A tryptophan near the C-terminus marks the binding site on the target, a TolB family protein from Sphingobacterium endophyticum. It lies on one of several strands that make up the site together with neighbouring loops. The binder is a 66-residue minibinder. Every structure and effect on binding described here is computed, not measured.

Target sequence: MILVTSNEKEDGITVLKRNGEFVSRIVDINGERVDFNVSALWLPDNHFLMTHGDYIIRVSPPYTSGTLVKEMDYEDWGELAVDQKGTQLALRIANHIHTMDIDGYNLKQVTNSNFTESEPVFSPDGKYLLVGSYYRYSGEGFGRLWQLSIIPNDGRQYTTNPDAEDNSPGVIPVIWKGK

Starting binder sequence: MTTFTFIFFGETFELEIEDGEIKIYDKSDDPKDFTQEKTDNHLILKKKKIKKGKKFIYSLKLKLIE

In the starting complex, the binder's sixth strand and the loop after it form backbone hydrogen bonds with target L148 and I150. On the binder's first strand, F4 rests against target F122, S123, P124 and L130. Each candidate is made from the best design so far, called the parent, and compared with it. All replacements are in the binder.

The F6I/L62I/K63N/I65L candidate's predicted grip on the target is far tighter than that of the starting design. F6 only grazes the target strand around W176, whereas the smaller, β-branched I6 packs against that tryptophan. N63 gives up the lysine's packing on target Q147 for a hydrogen bond to S149 and keeps the backbone pairing. I62 and L65 retain their predecessors' contacts, while binder F4 extends its packing to target L129 and I150. A closer fit is a plausible cause, although no single replacement can be credited. This candidate becomes the parent.

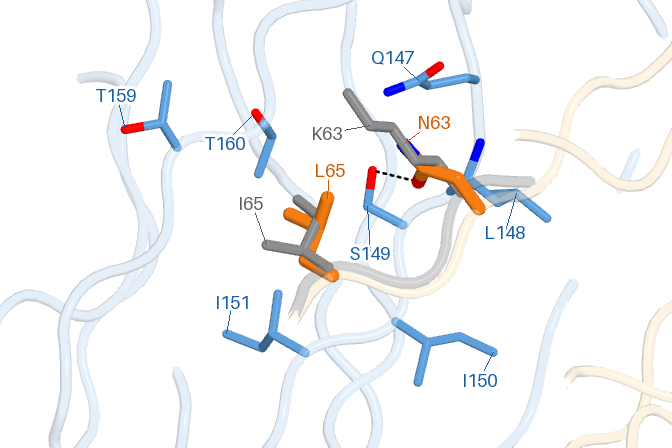
I65L and K63N beside target Q147 to I151, T159 and T160, with old side chains in gray, new ones in orange and target residues in blue. In every panel, a dashed line is a polar contact in that particular model; the text counts only contacts that most of the models share.

With F4L on the binder, predicted affinity falls far below the parent's. On the target, F4 contacts V121, F122, S123, Y128, L129, L130, I150 and G178, a largely nonpolar pocket. The leucine variant has no reliable placement. Leucine is also hydrophobic, so the pocket probably needs the size and flat face of the ring.

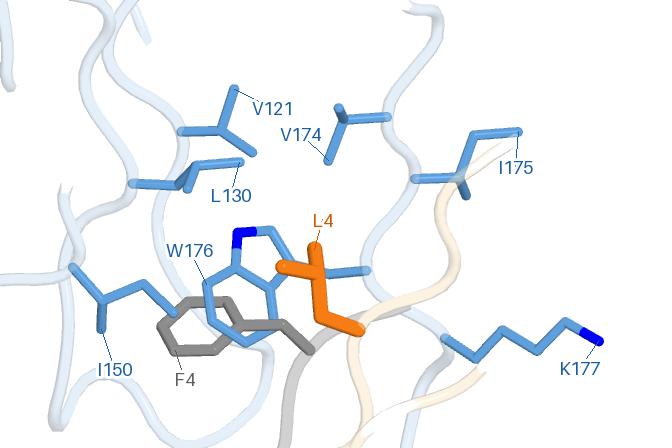
F4L among target V121, L130, I150 and V174 to K177.

Introducing F4A gives a steep decline in modelled binding, again without a dependable structure of the complex. A methyl group would leave most of the phenylalanine's space empty, which supports the view that F4 anchors the interface.

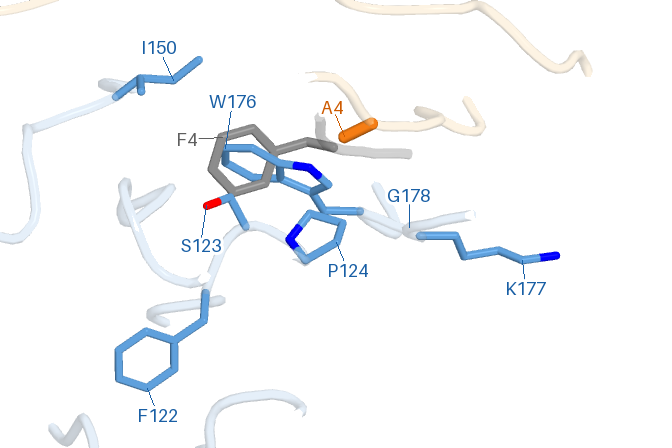
F4A near target F122, S123, P124, I150 and W176.

Introduced into the parent, D26N produces a predicted gain in binding. Position 26, on the third strand, has no steady target contact as either residue. Elsewhere, binder M1 gains a backbone hydrogen bond to target D125 as T2 loses a hydrogen bond to it, and binder F56 and Y58 settle on target P169. The replacement removes a negative charge, but local contacts do not explain the gain. D26N is carried forward.

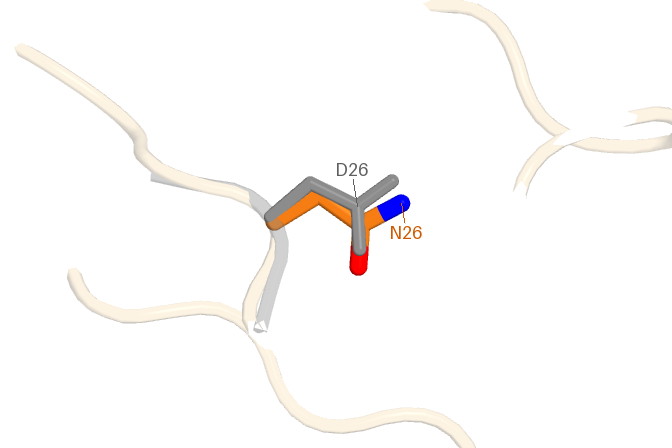
D26N, with no target residue close enough to be drawn.

Upon F4K/F9W/E14K/S59K, the complex is expected to form far less readily, and its arrangement is uncertain. In the parent, F9 packs on target P173 and pairs with its backbone, S59 makes a backbone hydrogen bond to target S168, and E14 has no steady contact. The effects cannot be separated, but a charged lysine in the F4 pocket is a likely liability, since even leucine is disfavored there.

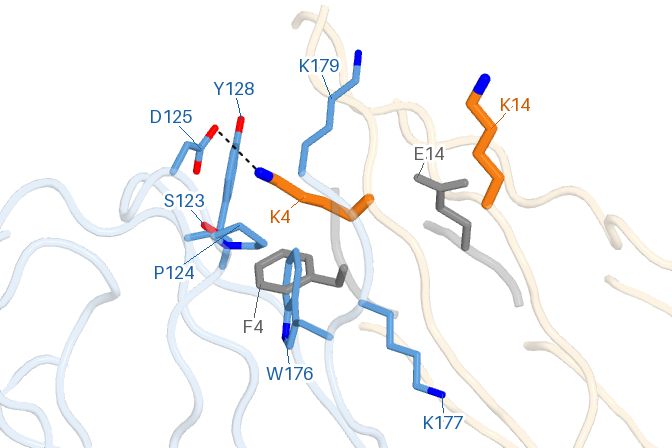
F4K and E14K with target S123, P124, D125, Y128, W176, K177 and K179.

The E14P/L15F/Y58F/K61Q candidate's computed hold is much looser than the parent's, with no trustworthy placement. Q61 cannot keep the salt bridge from K61 to target D163, and F58 removes the hydroxyl from a ring that lies on target P169 and G170. Positions 14 and 15 make little or no contact, but proline lacks a backbone NH and may disrupt the binder's second strand. Any of these could contribute.

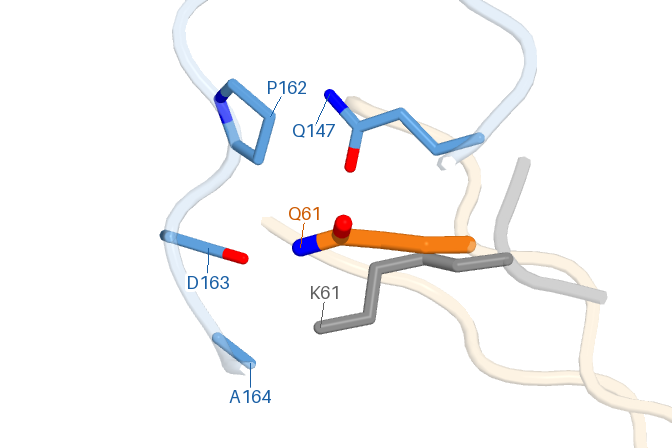
K61Q, laid onto the parent's pose, beside target Q147, P162, D163 and A164.

With T2N/K61A/N63A/L65R, predicted affinity drops sharply. The binder shifts: A61 now pairs with both L148 and I150 of the target, and A63 takes over the packing of L65 on target I151 and Y158. R65 forms a salt bridge with target D154 but lies close to the like charge of R156, while N2 hydrogen-bonds to target K127. The new contacts apparently do not offset the loss of the salt bridge to target D163, the hydrogen bond to Q147, and F4's packing on V121 and F122.

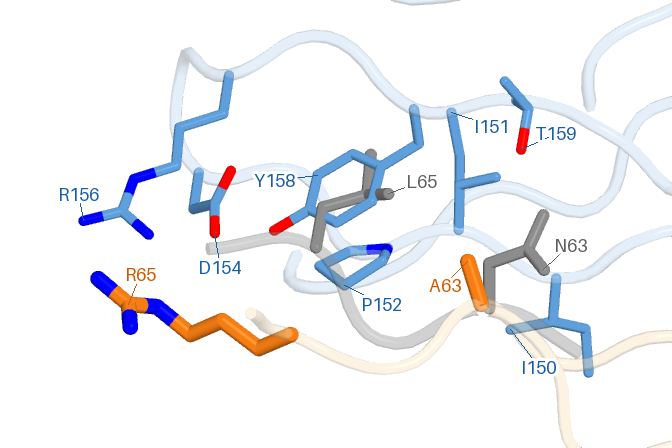
L65R and N63A near target I150, I151, D154, R156 and Y158, with the parent laid onto the new pose.

Introducing I6F/I7T brings a large decline in expected binding. The restored phenylalanine packs on target V174 instead of W176, and T7 loses the backbone hydrogen bond that I7 makes with target I175. Binder F4 also loses contact with target Y128 and L129. The pair seems to unsettle the first strand, though the share of each replacement is unknown.

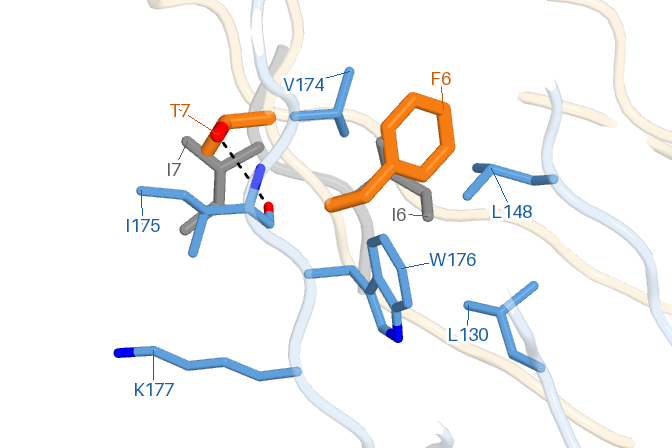
I6F and I7T beside target L130, L148 and V174 to K177.

In the parent, I6W produces a heavy loss of predicted binding. The packing of I6 on target W176 gives way to a complex that cannot be modelled with confidence. The indole ring may be too bulky to fit there while the strands stay paired.

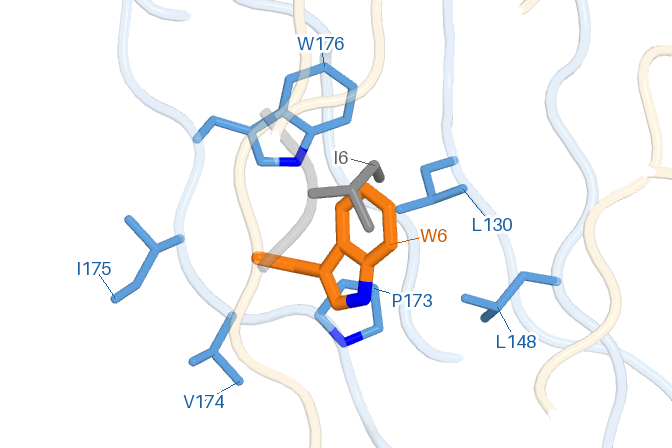
I6W among target L130, L148 and P173 to W176.

Upon L15W/N63F, the modelled complex forms much less readily and has no well-defined arrangement. L15 only brushes target I150, whereas N63 hydrogen-bonds to target Q147 in this parent. Phenylalanine cannot supply that side-chain bond, and tryptophan might crowd the binder's own core, so either replacement may be responsible.

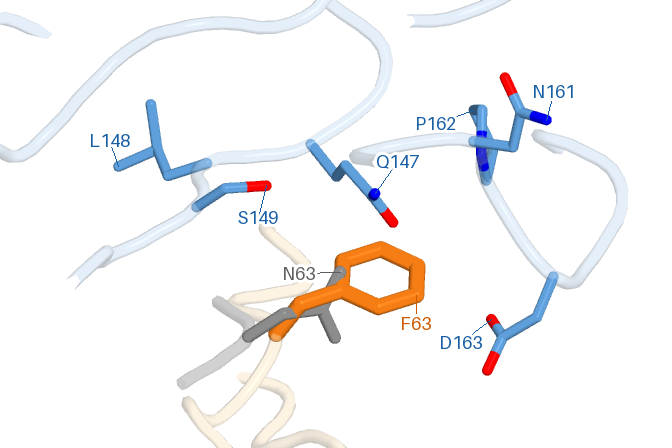
N63F, laid onto the parent's pose, near target Q147, L148, S149 and N161 to D163.

The N63Q candidate's predicted grip is far weaker than the parent's. Q63 keeps the backbone pairing with target L148 and I150 but loses the hydrogen bond to Q147. Binder F9 and S59 also lose their backbone bonds to target P173 and S168. Glutamine carries the same amide one methylene farther out, which suggests that reach matters here as well as polarity.

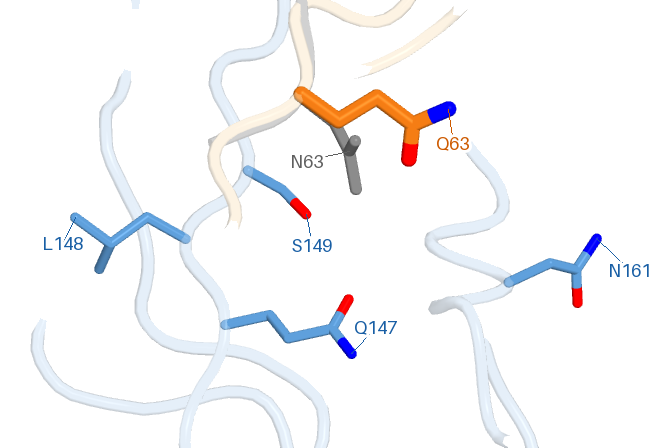
N63Q beside target Q147, L148, S149 and N161.

With I6L, computed affinity is greatly reduced. L6 makes only glancing contact with target L148 and V174 in place of packing on W176, and binder F9 loses its backbone bond to target P173. Leucine and isoleucine are the same size, so shape is the likely difference. A β-branched side chain favors an extended strand, a feature that leucine, phenylalanine and tryptophan all lack.

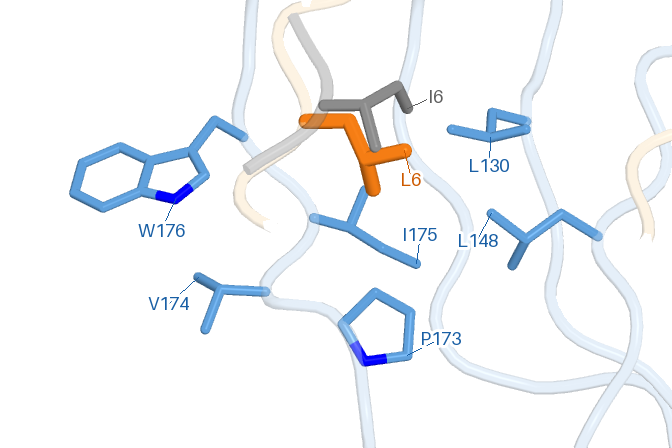
I6L among target L130, L148 and P173 to W176.

Introducing T5P/I7E/K61Y/N63K leads to a severe decline in predicted binding. P5 loses the backbone hydrogen bond of T5 to target K177, and E7 pairs with target V174 instead of I175. Y61 trades the salt bridge to target D163 for packing and a hydrogen bond at D166, while K63 packs on target Q147 without hydrogen-bonding to it. The sixth strand stays paired, so disturbance of the first strand and loss of the parent's polar contacts are both possible causes.

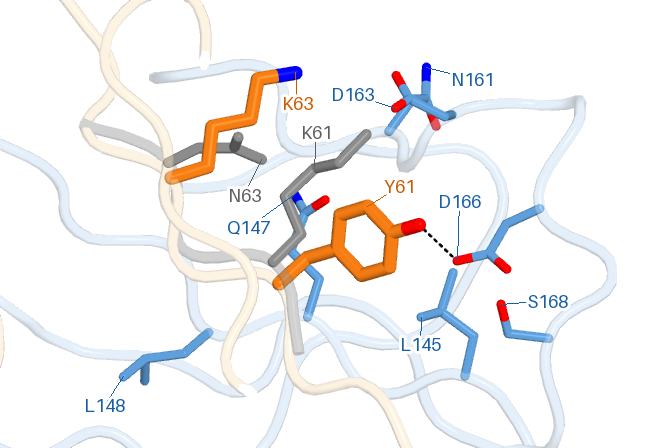
N63K and K61Y near target Q147, L148, N161, D163 and D166.

Placed in the parent, T3E/F4P/Y58F/E66D produces a large loss of expected binding and leaves the binder's position unresolved. In the parent, T3 packs on target K179, Y58 lies on P169 and G170, and E66 scarcely reaches Y158. Proline at position 4 both removes the anchoring ring and suits a strand poorly. It is the leading suspect, although it is not tested alone.

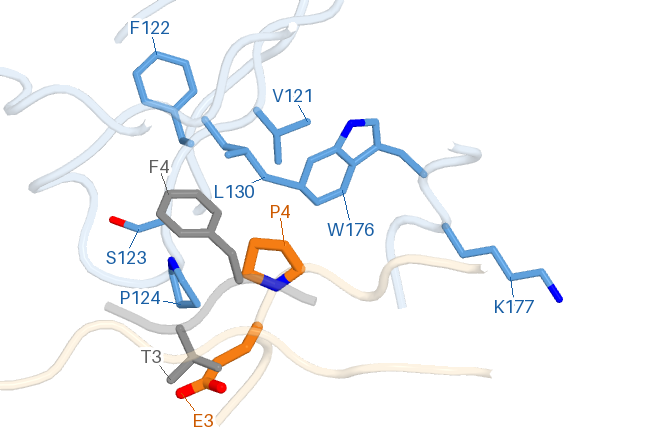
F4P and T3E with target V121 to P124, L130, W176 and K177.

Upon T2S/I57T, the complex is predicted to form more readily. T2 packs on target K127 and Y128, whereas S2 keeps the Y128 contact and hydrogen-bonds to target D125 through both backbone and side chain. Position 57 remains at the fringe of target P169. A small hydroxyl side chain beside an aspartate offers a reasonable explanation, but the two replacements are not separated. Both enter the new parent.

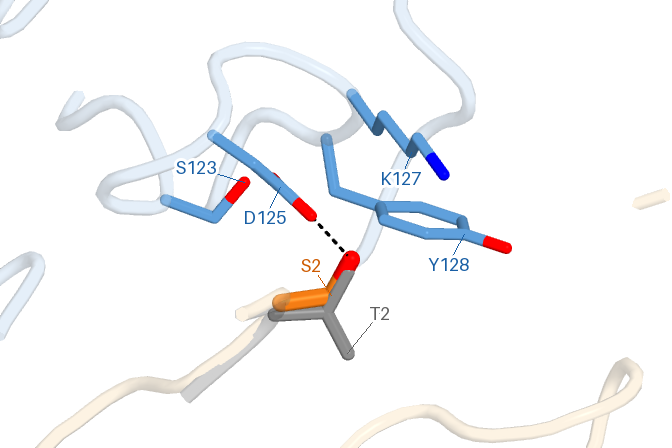
T2S beside target S123, D125, K127 and Y128.

The T57V candidate's modelled grip is about the same as the parent's. T57 hardly touches target P169, and the similarly shaped V57 only skims N167, S168 and P169. The hydroxyl appears to matter little at this peripheral position, and the parent is retained.

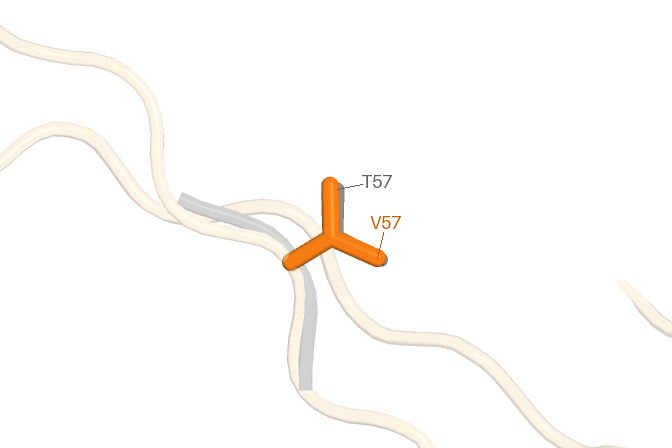
T57V, with no target residue near enough to be shown.

With I7T/F8M, predicted affinity falls well short of the parent's, a large loss. T7 again lacks the backbone bond to target I175, and M8 packs on target P173 where F8 packs on I172. Farther along the strand, binder T5 loses its hydrogen bonds to target K179. Both candidates containing I7T lose the I175 pairing, which suggests a role for isoleucine, although each carries a second replacement.

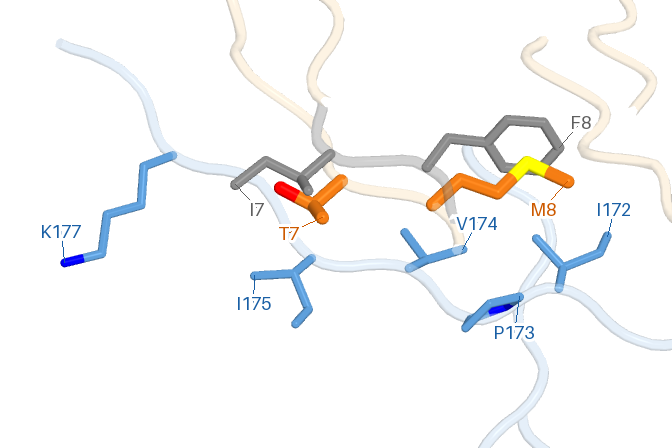
I7T and F8M beside target I172 to I175 and K177.

The best design overall is the T2S/I57T candidate, which differs from the start by T2S/F6I/D26N/I57T/L62I/K63N/I65L. It is predicted to bind far better than the starting design, and its interface is modelled with confidence.

Final binder sequence: MSTFTIIFFGETFELEIEDGEIKIYNKSDDPKDFTQEKTDNHLILKKKKIKKGKKFTYSLKINLLE

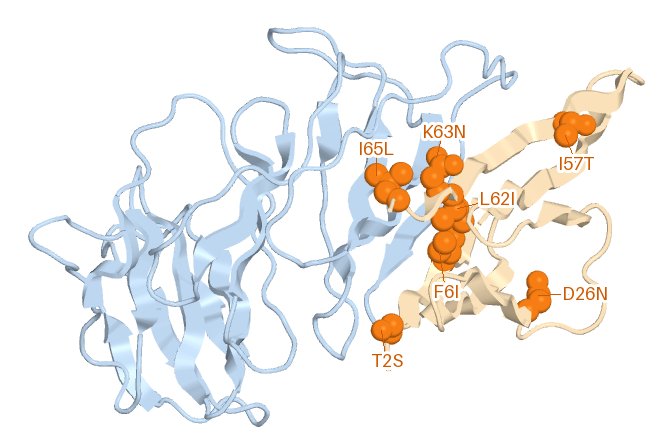
The final complex, with the target in pale blue, the binder in pale orange and side chains that differ from the start as orange spheres.

The predictions favor a binder that pairs with the target along two strands. Binder T5, I7 and F9 form backbone bonds with the target stretch from P173 to K179, while K61, N63 and L65 pair with target L148 and I150. Among the side chains, the clearest preferences are for phenylalanine at position 4, in the pocket around target F122, Y128 and L130, and for isoleucine at position 6, which packs on target W176 in earlier parents and on L148 in the final design. Binder I17, I22, L60, I62 and L64 add nonpolar packing around target Y128, L148 and I150.

For polar contacts, the models favor the short amide of asparagine at position 63, near target Q147, and more tentatively serine at position 2, near target D125. Position 57 accepts threonine or valine. The changes to avoid are smaller side chains at position 4, leucine or aromatic rings at position 6, and glutamine at position 63. Prolines in the binder's strands, lysine in the F4 pocket and replacement of I7 also accompany large predicted losses, though only in combination with other changes.